# Refining an antibody against a Bordetella Fe(2+)-trafficking protein

The antibody studied here covers a proline-rich loop and parts of the neighbouring helices on a probable Fe(2+)-trafficking protein from Bordetella bronchiseptica. This surface mixes aromatic rings and other nonpolar groups with acidic and basic side chains.

Target sequence: MSRIVNCVKLKREAEGLDFPPYPGELGTRIWQQISKEAWEEWKQIQTRLVNENRLNLADARARKYLQQQMERFLFEDGTVEAQGYVPPSA

Starting antibody variable domains: VH: QVQLVQSGAEVKKPGSSVKVSCKASGYNFIDSFLHWVRQAPGQGLEWIGVISPLFDDTAYNQKFKGRATITADKSTSTAYMELSSLRSEDTAVYYCARLEMDDDDDPLPLDVWGQGTLVTVSS VL: QIQLTQSPSSLSASVGDRVTITCSASSSVKYMYWYQQKPGKAPKAWIYKTSNLESGVPSRFSGSGSGTDYTLTISSLQPEDFATYYCQQYENGLLTFGGGTKVEIK

Structure prediction before any mutation:
């Protein structure tokens, strides 16, 4: 049986990821605190955000926006808003 | 066709730095990880570190922490590995290699490798 | 950090022989990966997630194991199997390679 984590998103014990989804501290944090179920929900949201906002992931601003939305969804008590991509103010 | 093409051989003096490039083509650069691995003459494979180009997340073999810096330029689909304070024991072939996760978020093998870059450190 | 110990470090065998290479991890791992490397070439992915053959790998190759002990087996050694074989594991975004096993054909 795979790892059980106390998933901070679902607020219950659930099956965790076997491997960090990214290198570095962010990947380790997700691996330690986020269930497979919550991660799958994020991946579906990520696909929608990229498509609806026509994100160019070669653009650092788009990547930062996506990372911020991921962190909000996984680690904050709230849902990802359906608002479009907004670049940083000049 | 999925390819990783590396920069050419380098000859360096001790104490200097080297920066090896790895240009990806034939796949979406940000959808996978790029690992750096070296092999000294007659020796085995040694992992240096990894980058996720999507978020610029990196991790390093502790042996190289402080000397190795891995970066990526998404606009050119190119990763870089810089090794500073070079010593004669850093003489090796340096490889970049791609790692993808499968649908269950399990790691796949290093399936695509660059051709290798010989770095020679001699006085 | 997990250490991988391959055994033997080298071997010499005849065409048609059964060859077994072992890889022992210092603590339990979920999967083992294997690479074939011929002189002057980059390694090639050979076996992934313990027992799955990469595309193009002959069926005489197999992988097995669990926990700390893993093997790569060649059921009937062929001249083209001359190479060095490396095991590899993935731990928390970190990779570790075994020391390699050089296979020579008599």

Residues are numbered sequentially along each chain, not by an antibody convention. Every structure and effect described here is a computational prediction, and no binding has been measured. Each design adds mutations to the template, the best design so far, and is compared with it. The starting antibody is the first template.

## Design 1

Mutating heavy-chain Leu54 to Gly in CDR-H2 and light-chain Tyr31 to Leu in CDR-L1 is predicted to diminish binding sharply. In the template, Leu54 rests against target Arg63 and hydrogen-bonds to it through the backbone, while Tyr31 meets target Phe19. The mutant cannot be placed reliably, perhaps because two separate patches lose packing at once.

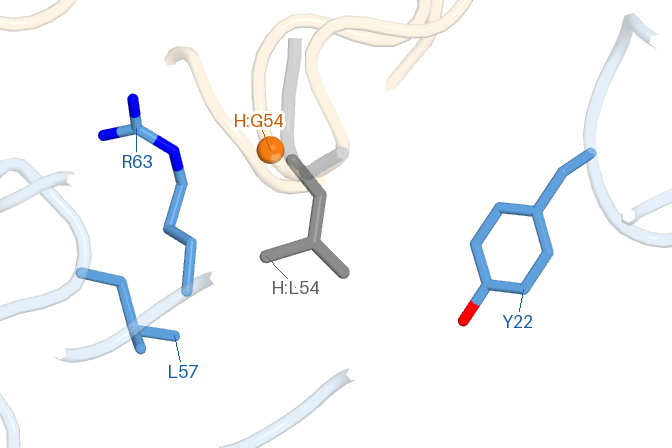
Heavy-chain Leu54 to Gly is overlaid on the template's pose, with the old residue gray, the new one orange, and target Tyr22, Leu57 and Arg63 blue. Dashes in these pictures mark polar contacts in a single prediction; only those that persist from model to model count as bonds in the text.

## Design 2

Heavy-chain Val50 to Trp and Asp57 to Met in CDR-H2 join light-chain Asn92 to Tyr in CDR-L3. Predicted binding is greatly diminished. Originally, Val50 touches target Pro23, Asp57 touches target Tyr22 and Pro23, and Asn92 lies against target Trp31. No dependable pose emerges, and the bulkier replacements may crowd these sites.

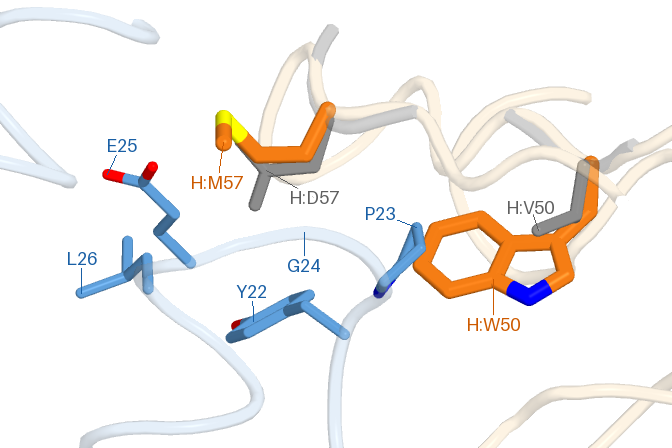
Heavy-chain Asp57 to Met and Val50 to Trp are overlaid on the template's pose beside target Tyr22 through Leu26.

## Design 3

Heavy-chain Asp57 to Leu and Pro107 to Leu are together expected to diminish binding severely. Pro107, in CDR-H3, normally sits against target Phe19, and Asp57 against target Tyr22 and Pro23. Proline restricts the backbone, so a looser CDR-H3 could explain why the mutant's placement is uncertain.

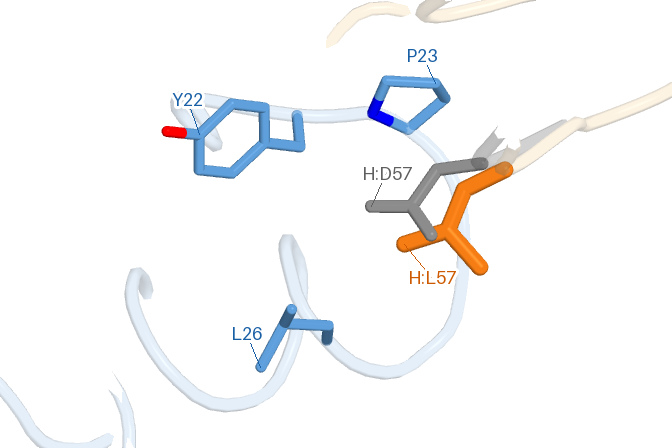
Heavy-chain Asp57 to Leu is overlaid on the template's pose near target Tyr22, Pro23 and Leu26.

## Design 4

With heavy-chain Leu34 to Met in CDR-H1 and light-chain Tyr90 to Asp in CDR-L3, modelled binding diminishes steeply. Leu34 has no consistent target contact, whereas Tyr90 meets target Phe19. No convincing complex forms, plausibly because a small, charged side chain is a poor partner for a phenyl ring.

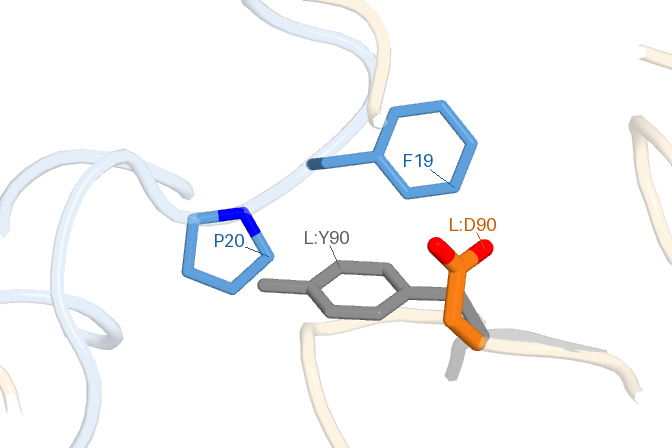
Light-chain Tyr90 to Asp is overlaid on the template's pose beside target Phe19 and Pro20.

## Design 5

Heavy-chain Asp57 to Asn, with light-chain Tyr90 to Asp and Glu91 to Asn, is predicted to diminish binding greatly. Glu91 makes no lasting contact in the template, and the mutant's pose is too uncertain to interpret. Losing the ring beside target Phe19 is again a suspect, though the other mutations may contribute.

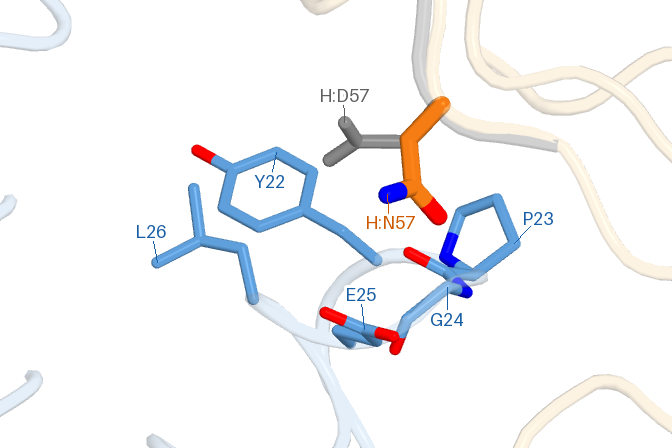
Heavy-chain Asp57 to Asn is overlaid on the template's pose along target Tyr22 through Leu26.

## Design 6

Heavy-chain Ser52 to Asn and Phe55 to Leu, both in CDR-H2, leave predicted binding essentially unchanged. Asn52 keeps serine's contact with target Pro23. Phe55 spans target Tyr22, Leu66, Gln67 and Met70, while leucine reaches only Tyr22 and Gln67. Heavy-chain Asp56 also loses its salt bridge to target Arg63. The contacts do not explain why these losses are tolerated, and the starting antibody remains the template.

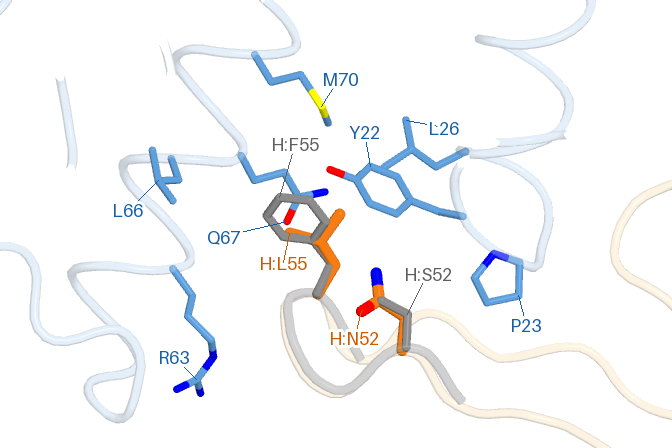
Heavy-chain Phe55 to Leu and Ser52 to Asn appear with target Tyr22, Pro23, Leu66, Gln67 and Met70.

## Design 7

In CDR-H3, heavy-chain Asp106 to Leu and Pro107 to Ile strongly diminish computed binding. Both original residues touch target Phe19, although Asp106 also lies near the like-charged target Asp18. The antibody now binds in a different modelled pose, with Leu106 disengaged and Ile107 against target Ala58. Any relief of repulsion seems outweighed by the lost fit.

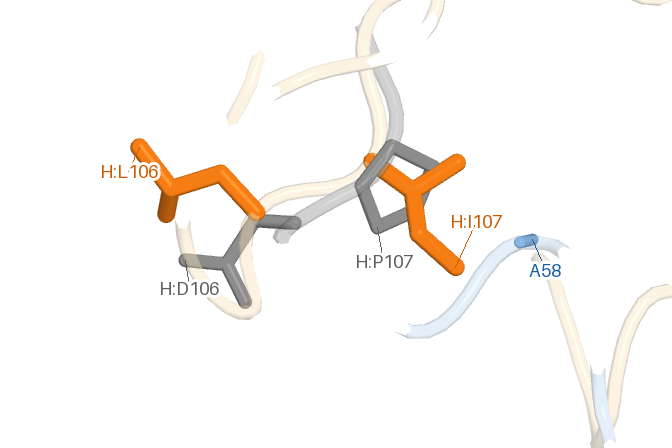
Heavy-chain Asp106 to Leu and Pro107 to Ile appear with target Ala58, the template overlaid on this design's pose.

## Design 8

Pairing heavy-chain Phe55 to Ser with Pro107 to Trp is expected to diminish binding drastically. No trustworthy pose results. Serine is probably too small and polar to bridge target Tyr22 and the helix bearing Met70, and tryptophan may not fit proline's place beside target Phe19.

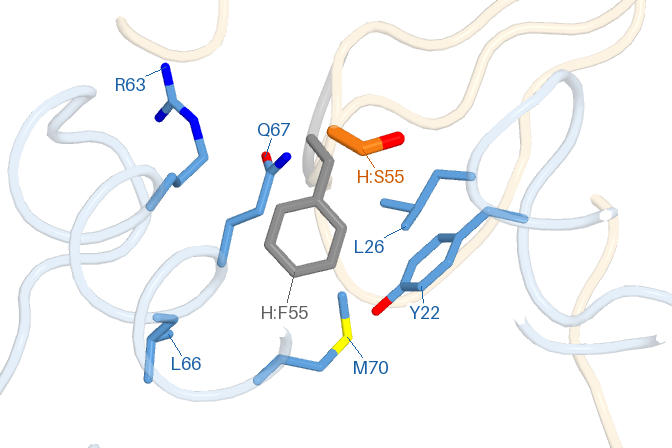
Heavy-chain Phe55 to Ser is shown with target Tyr22, Leu66, Gln67 and Met70.

## Design 9

Heavy-chain Met101 to Tyr and Pro107 to Gly, both in CDR-H3, sharply diminish predicted binding. Met101 originally grazes target Phe19 and Pro20. In the altered pose, Tyr101 meets target Arg63, and Gly107 has no stable partner. Glycine's flexibility may undo the loop shape that suits target Phe19.

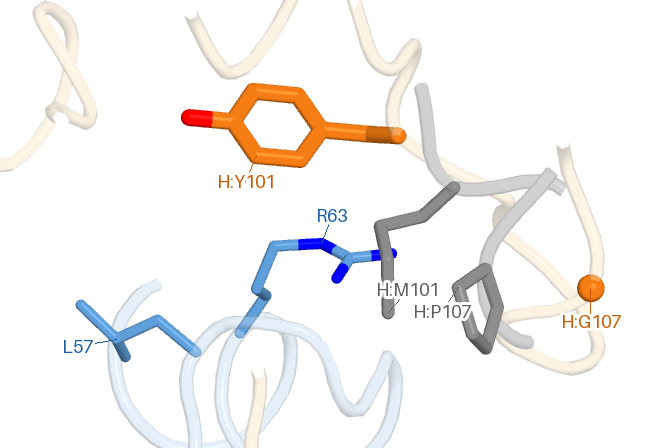
Heavy-chain Met101 to Tyr and Pro107 to Gly appear with target Leu57 and Arg63, the template overlaid on this design's pose.

## Design 10

Heavy-chain Pro53 to Gln and Met101 to Trp accompany light-chain Gly93 to Tyr. Modelled binding is much diminished. All three original residues only skim the target. Gln53, in CDR-H2, makes no firm contact, while Trp101 reaches target Pro23 and Tyr93, in CDR-L3, reaches target Phe19 and Pro20.

However, the antibody shifts. Heavy-chain Asp31 gains a salt bridge to target Arg63, but heavy-chain Leu54 loses its hydrogen bond there, and heavy-chain Val50 and Ser52 leave target Pro23. The added bulk may lever CDR-H2 out of place.

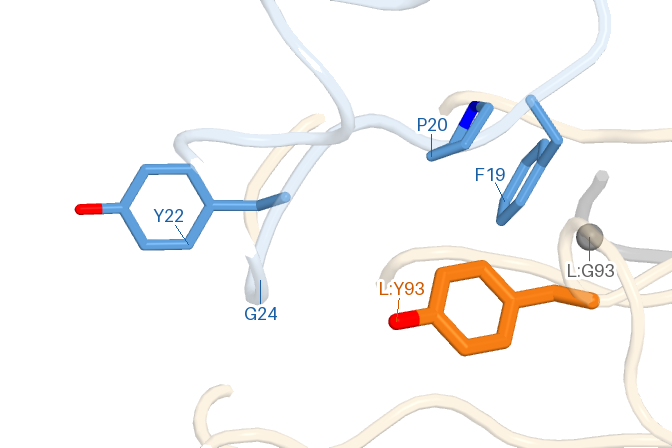
Light-chain Gly93 to Tyr appears with target Phe19, Pro20, Tyr22 and Gly24, the template overlaid on this design's pose.

## Design 11

Mutating heavy-chain Asp56 to Met in CDR-H2 and light-chain Tyr90 to Phe is predicted to boost binding. Met56 gives up the salt bridge to target Arg63 without finding another partner, while Phe90 stays against target Phe19. Heavy-chain Asp57 gains target Leu26, and heavy-chain framework residue Lys74 leaves target Ala58. A ring without its hydroxyl may suit the nonpolar Phe19 better, but neither mutation is tested alone. Both enter the template.

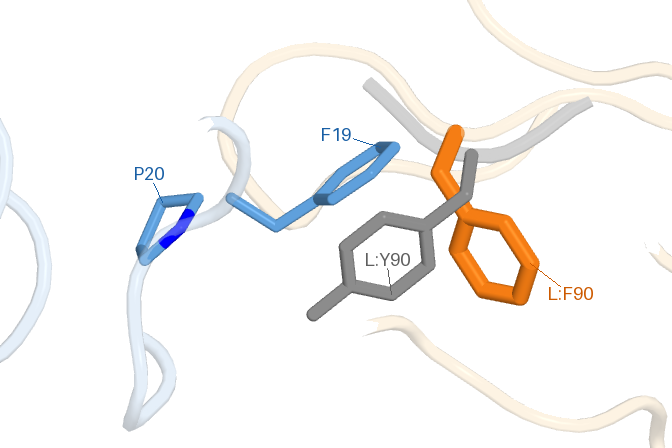
Light-chain Tyr90 to Phe is shown beside target Phe19 and Pro20.

## Design 12

Heavy-chain Ile30 to Met, Ser52 to Met and Phe55 to Leu together diminish computed binding. Met30, in CDR-H1, retains target Leu57, and Met52 adds target Tyr22 to its Pro23 contact. Leu55, however, keeps only target Tyr22, abandoning Leu26, Leu66, Gln67 and Met70. This retreat goes further than in Design 6, which may explain the different outcome.

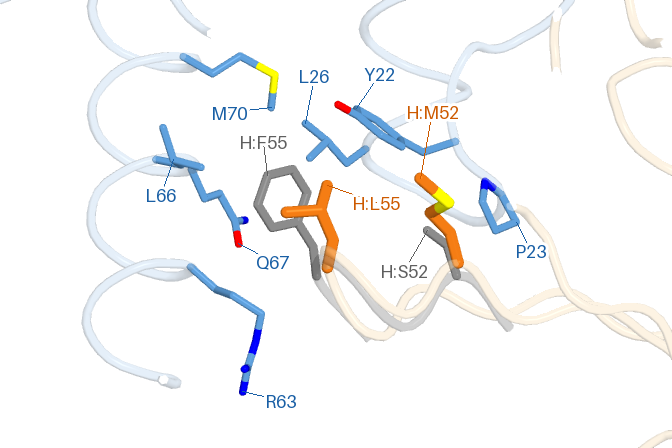
Heavy-chain Phe55 to Leu and Ser52 to Met are drawn with target Tyr22, Pro23, Leu26, Leu66, Gln67 and Met70.

## Design 13

Heavy-chain Asp106 to Ser joins light-chain Lys30 to Arg and Phe90 to Met, and predicted binding diminishes steeply. Ser106 still meets target Phe19, but Met90 hardly reaches it. Arg30, in CDR-L1, preserves lysine's packing and its salt bridge to target Asp18, yet approaches the positive target Arg3. Heavy-chain packing against target Arg63 and Leu26 also recedes. Repulsion and the missing ring could both contribute.

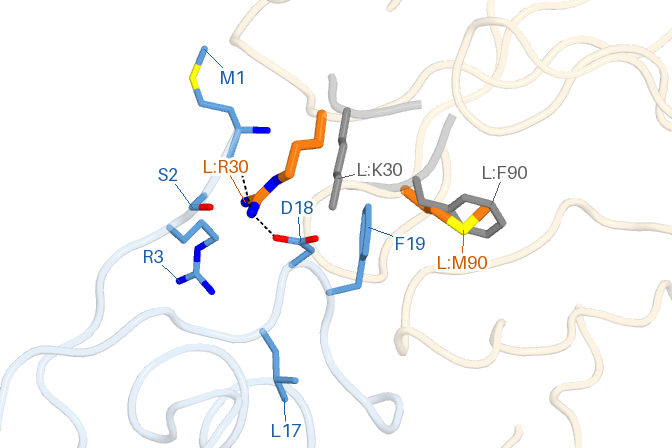
Light-chain Lys30 to Arg and Phe90 to Met appear with target Arg3, Leu17, Asp18 and Phe19.

## Design 14

Heavy-chain Phe33 to His and Asp57 to Asn, with light-chain Asn92 to Leu, are expected to boost binding. In CDR-H1, Phe33 presses on target Pro23, whereas His33 only brushes target Pro21 through Pro23. Asn57 keeps target Pro23 and trades Leu26 for Tyr22, and Leu92 stays on target Trp31. Heavy-chain Asp105 gains a hydrogen bond to target Trp39.

A neutral amide may be easier to bury against the target loop than aspartate's charge, though no mutation can be credited individually. All three pass into the template.

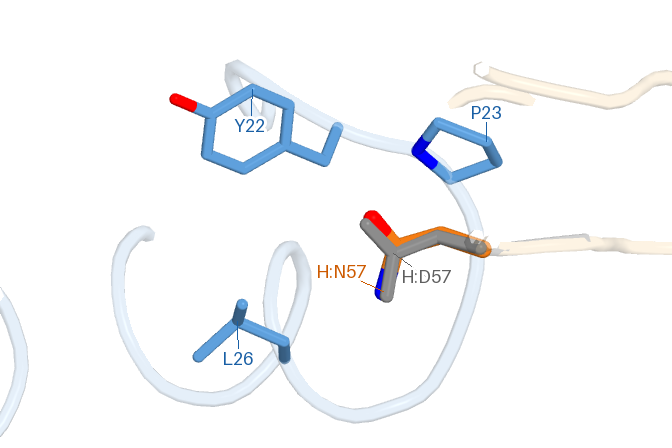
Heavy-chain Asp57 to Asn is shown near target Tyr22, Pro23 and Leu26.

## Design 15

With heavy-chain Leu34 to Ile and light-chain Phe90 to Asp and Gly93 to Asn, modelled binding diminishes. Ile34, like leucine, does not engage the target. Asn93 hydrogen-bonds to the backbone of target Pro20, which light-chain Leu92 now also touches. These gains apparently cannot compensate as Asp90 all but loses target Phe19.

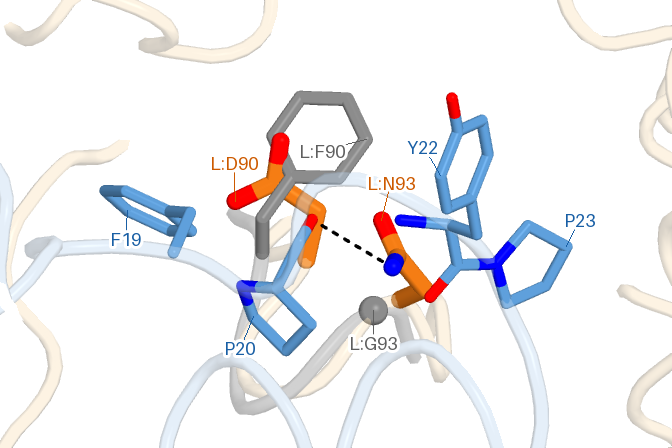
Light-chain Gly93 to Asn and Phe90 to Asp are drawn with target Phe19, Pro20, Tyr22 and Pro23.

## Design 16

Heavy-chain Leu54 to Ile and Ala59 to Gly in CDR-H2, plus light-chain Gly93 to Met, are predicted to diminish binding. Ile54 retains target Tyr22 and the backbone hydrogen bond to target Arg63, but stops packing against that arginine. Gly59 remains peripheral. Met93 reaches target Pro20 and Pro23, and heavy-chain His33 and light-chain Leu92 also gain loop contacts. Isoleucine's different branching or the bulk replacing glycine may cost more than these additions return.

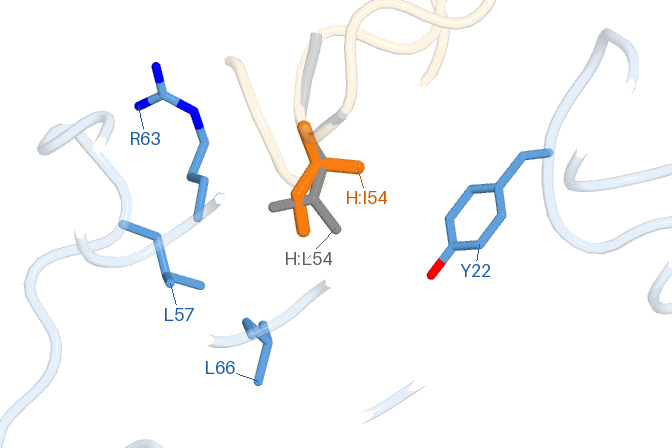
Heavy-chain Leu54 to Ile appears among target Tyr22, Leu57, Arg63 and Leu66.

## Design 17

Combining heavy-chain His33 to Phe with light-chain Phe90 to Asn greatly diminishes computed binding. Phe33 regains its hold on target Pro23, but Asn90 scarcely meets target Phe19. Heavy-chain Asp105 loses target Leu17 and Trp39, and heavy-chain Asp106 loses target Phe19. Since earlier templates accommodate Phe33, the missing light-chain ring seems the likelier main cause.

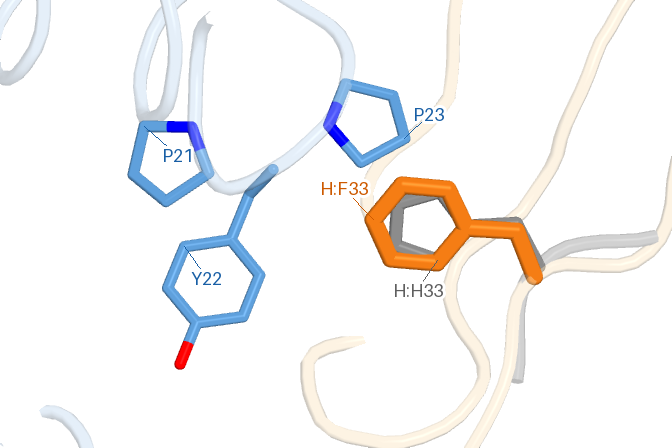
Heavy-chain His33 to Phe is shown beside target Pro21, Tyr22 and Pro23.

## Design 18

Combining heavy-chain Met56 to Asp with light-chain Leu92 to Asn boosts predicted binding. Both restore starting residues. Asp56, like methionine, has no regular contact and does not recover its salt bridge, while Asn92 stays on target Trp31. Heavy-chain Ile30 gains target Ala58, but the contacts offer little explanation. Both mutations are kept.

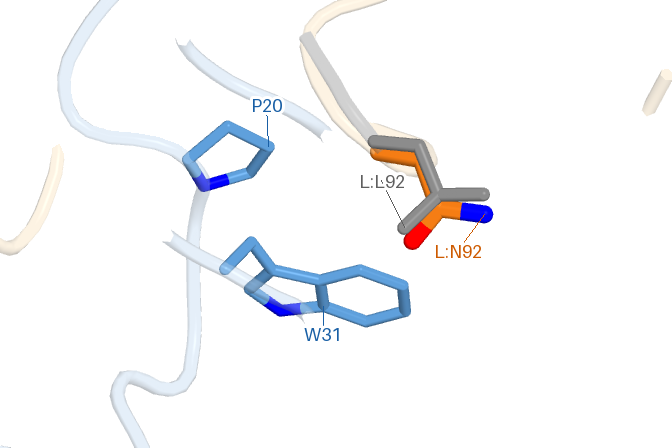
Light-chain Leu92 to Asn is drawn with target Pro20 and Trp31.

## What the target wants from a binder

Design 18 is the best overall, and its sequence is: VH: QVQLVQSGAEVKKPGSSVKVSCKASGYNFIDSHLHWVRQAPGQGLEWIGVISPLFDNTAYNQKFKGRATITADKSTSTAYMELSSLRSEDTAVYYCARLEMDDDDDPLPLDVWGQGTLVTVSS VL: QIQLTQSPSSLSASVGDRVTITCSASSSVKYMYWYQQKPGKAPKAWIYKTSNLESGVPSRFSGSGSGTDYTLTISSLQPEDFATYYCQQFENGLLTFGGGTKVEIK

Its net mutations are heavy-chain Phe33 to His and Asp57 to Asn, and light-chain Tyr90 to Phe. Together they are predicted to boost binding greatly over the start. In this confidently modelled interface, heavy-chain His33 hydrogen-bonds to the backbone of target Pro21.

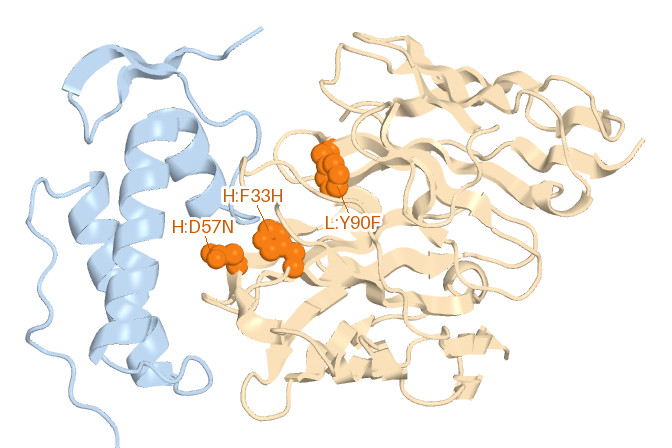
The whole final complex shows the target in pale blue and the antibody in pale orange, with side chains that differ from the start as orange spheres.

The predictions favor surrounding target Phe19 with rings: light-chain Tyr31 and Phe90, and heavy-chain Pro107. Every design that replaces this proline or makes light-chain position 90 nonaromatic fares worse, although each carries other mutations too. Nearby, the favored interface keeps salt bridges from light-chain Lys30 to target Asp18 and from heavy-chain Asp105 to target Lys43.

Along target Pro21 through Pro23, the predictions favor polar heavy-chain His33 and neutral Asn57 beside compact Val50 and Ser52. Toward the helix, they favor hydrophobic heavy-chain residues, with Leu54 against target Arg63 and Phe55 reaching from target Tyr22 to Met70. Leucine is tolerated in place of Phe55 in one combination.

The predictions argue against shrinking these two hydrophobic residues to glycine or serine, and against combinations that enlarge heavy-chain Met101 or light-chain Gly93. They favor preserving the fit around target Phe19, Pro23 and Arg63 over adding contacts at its expense.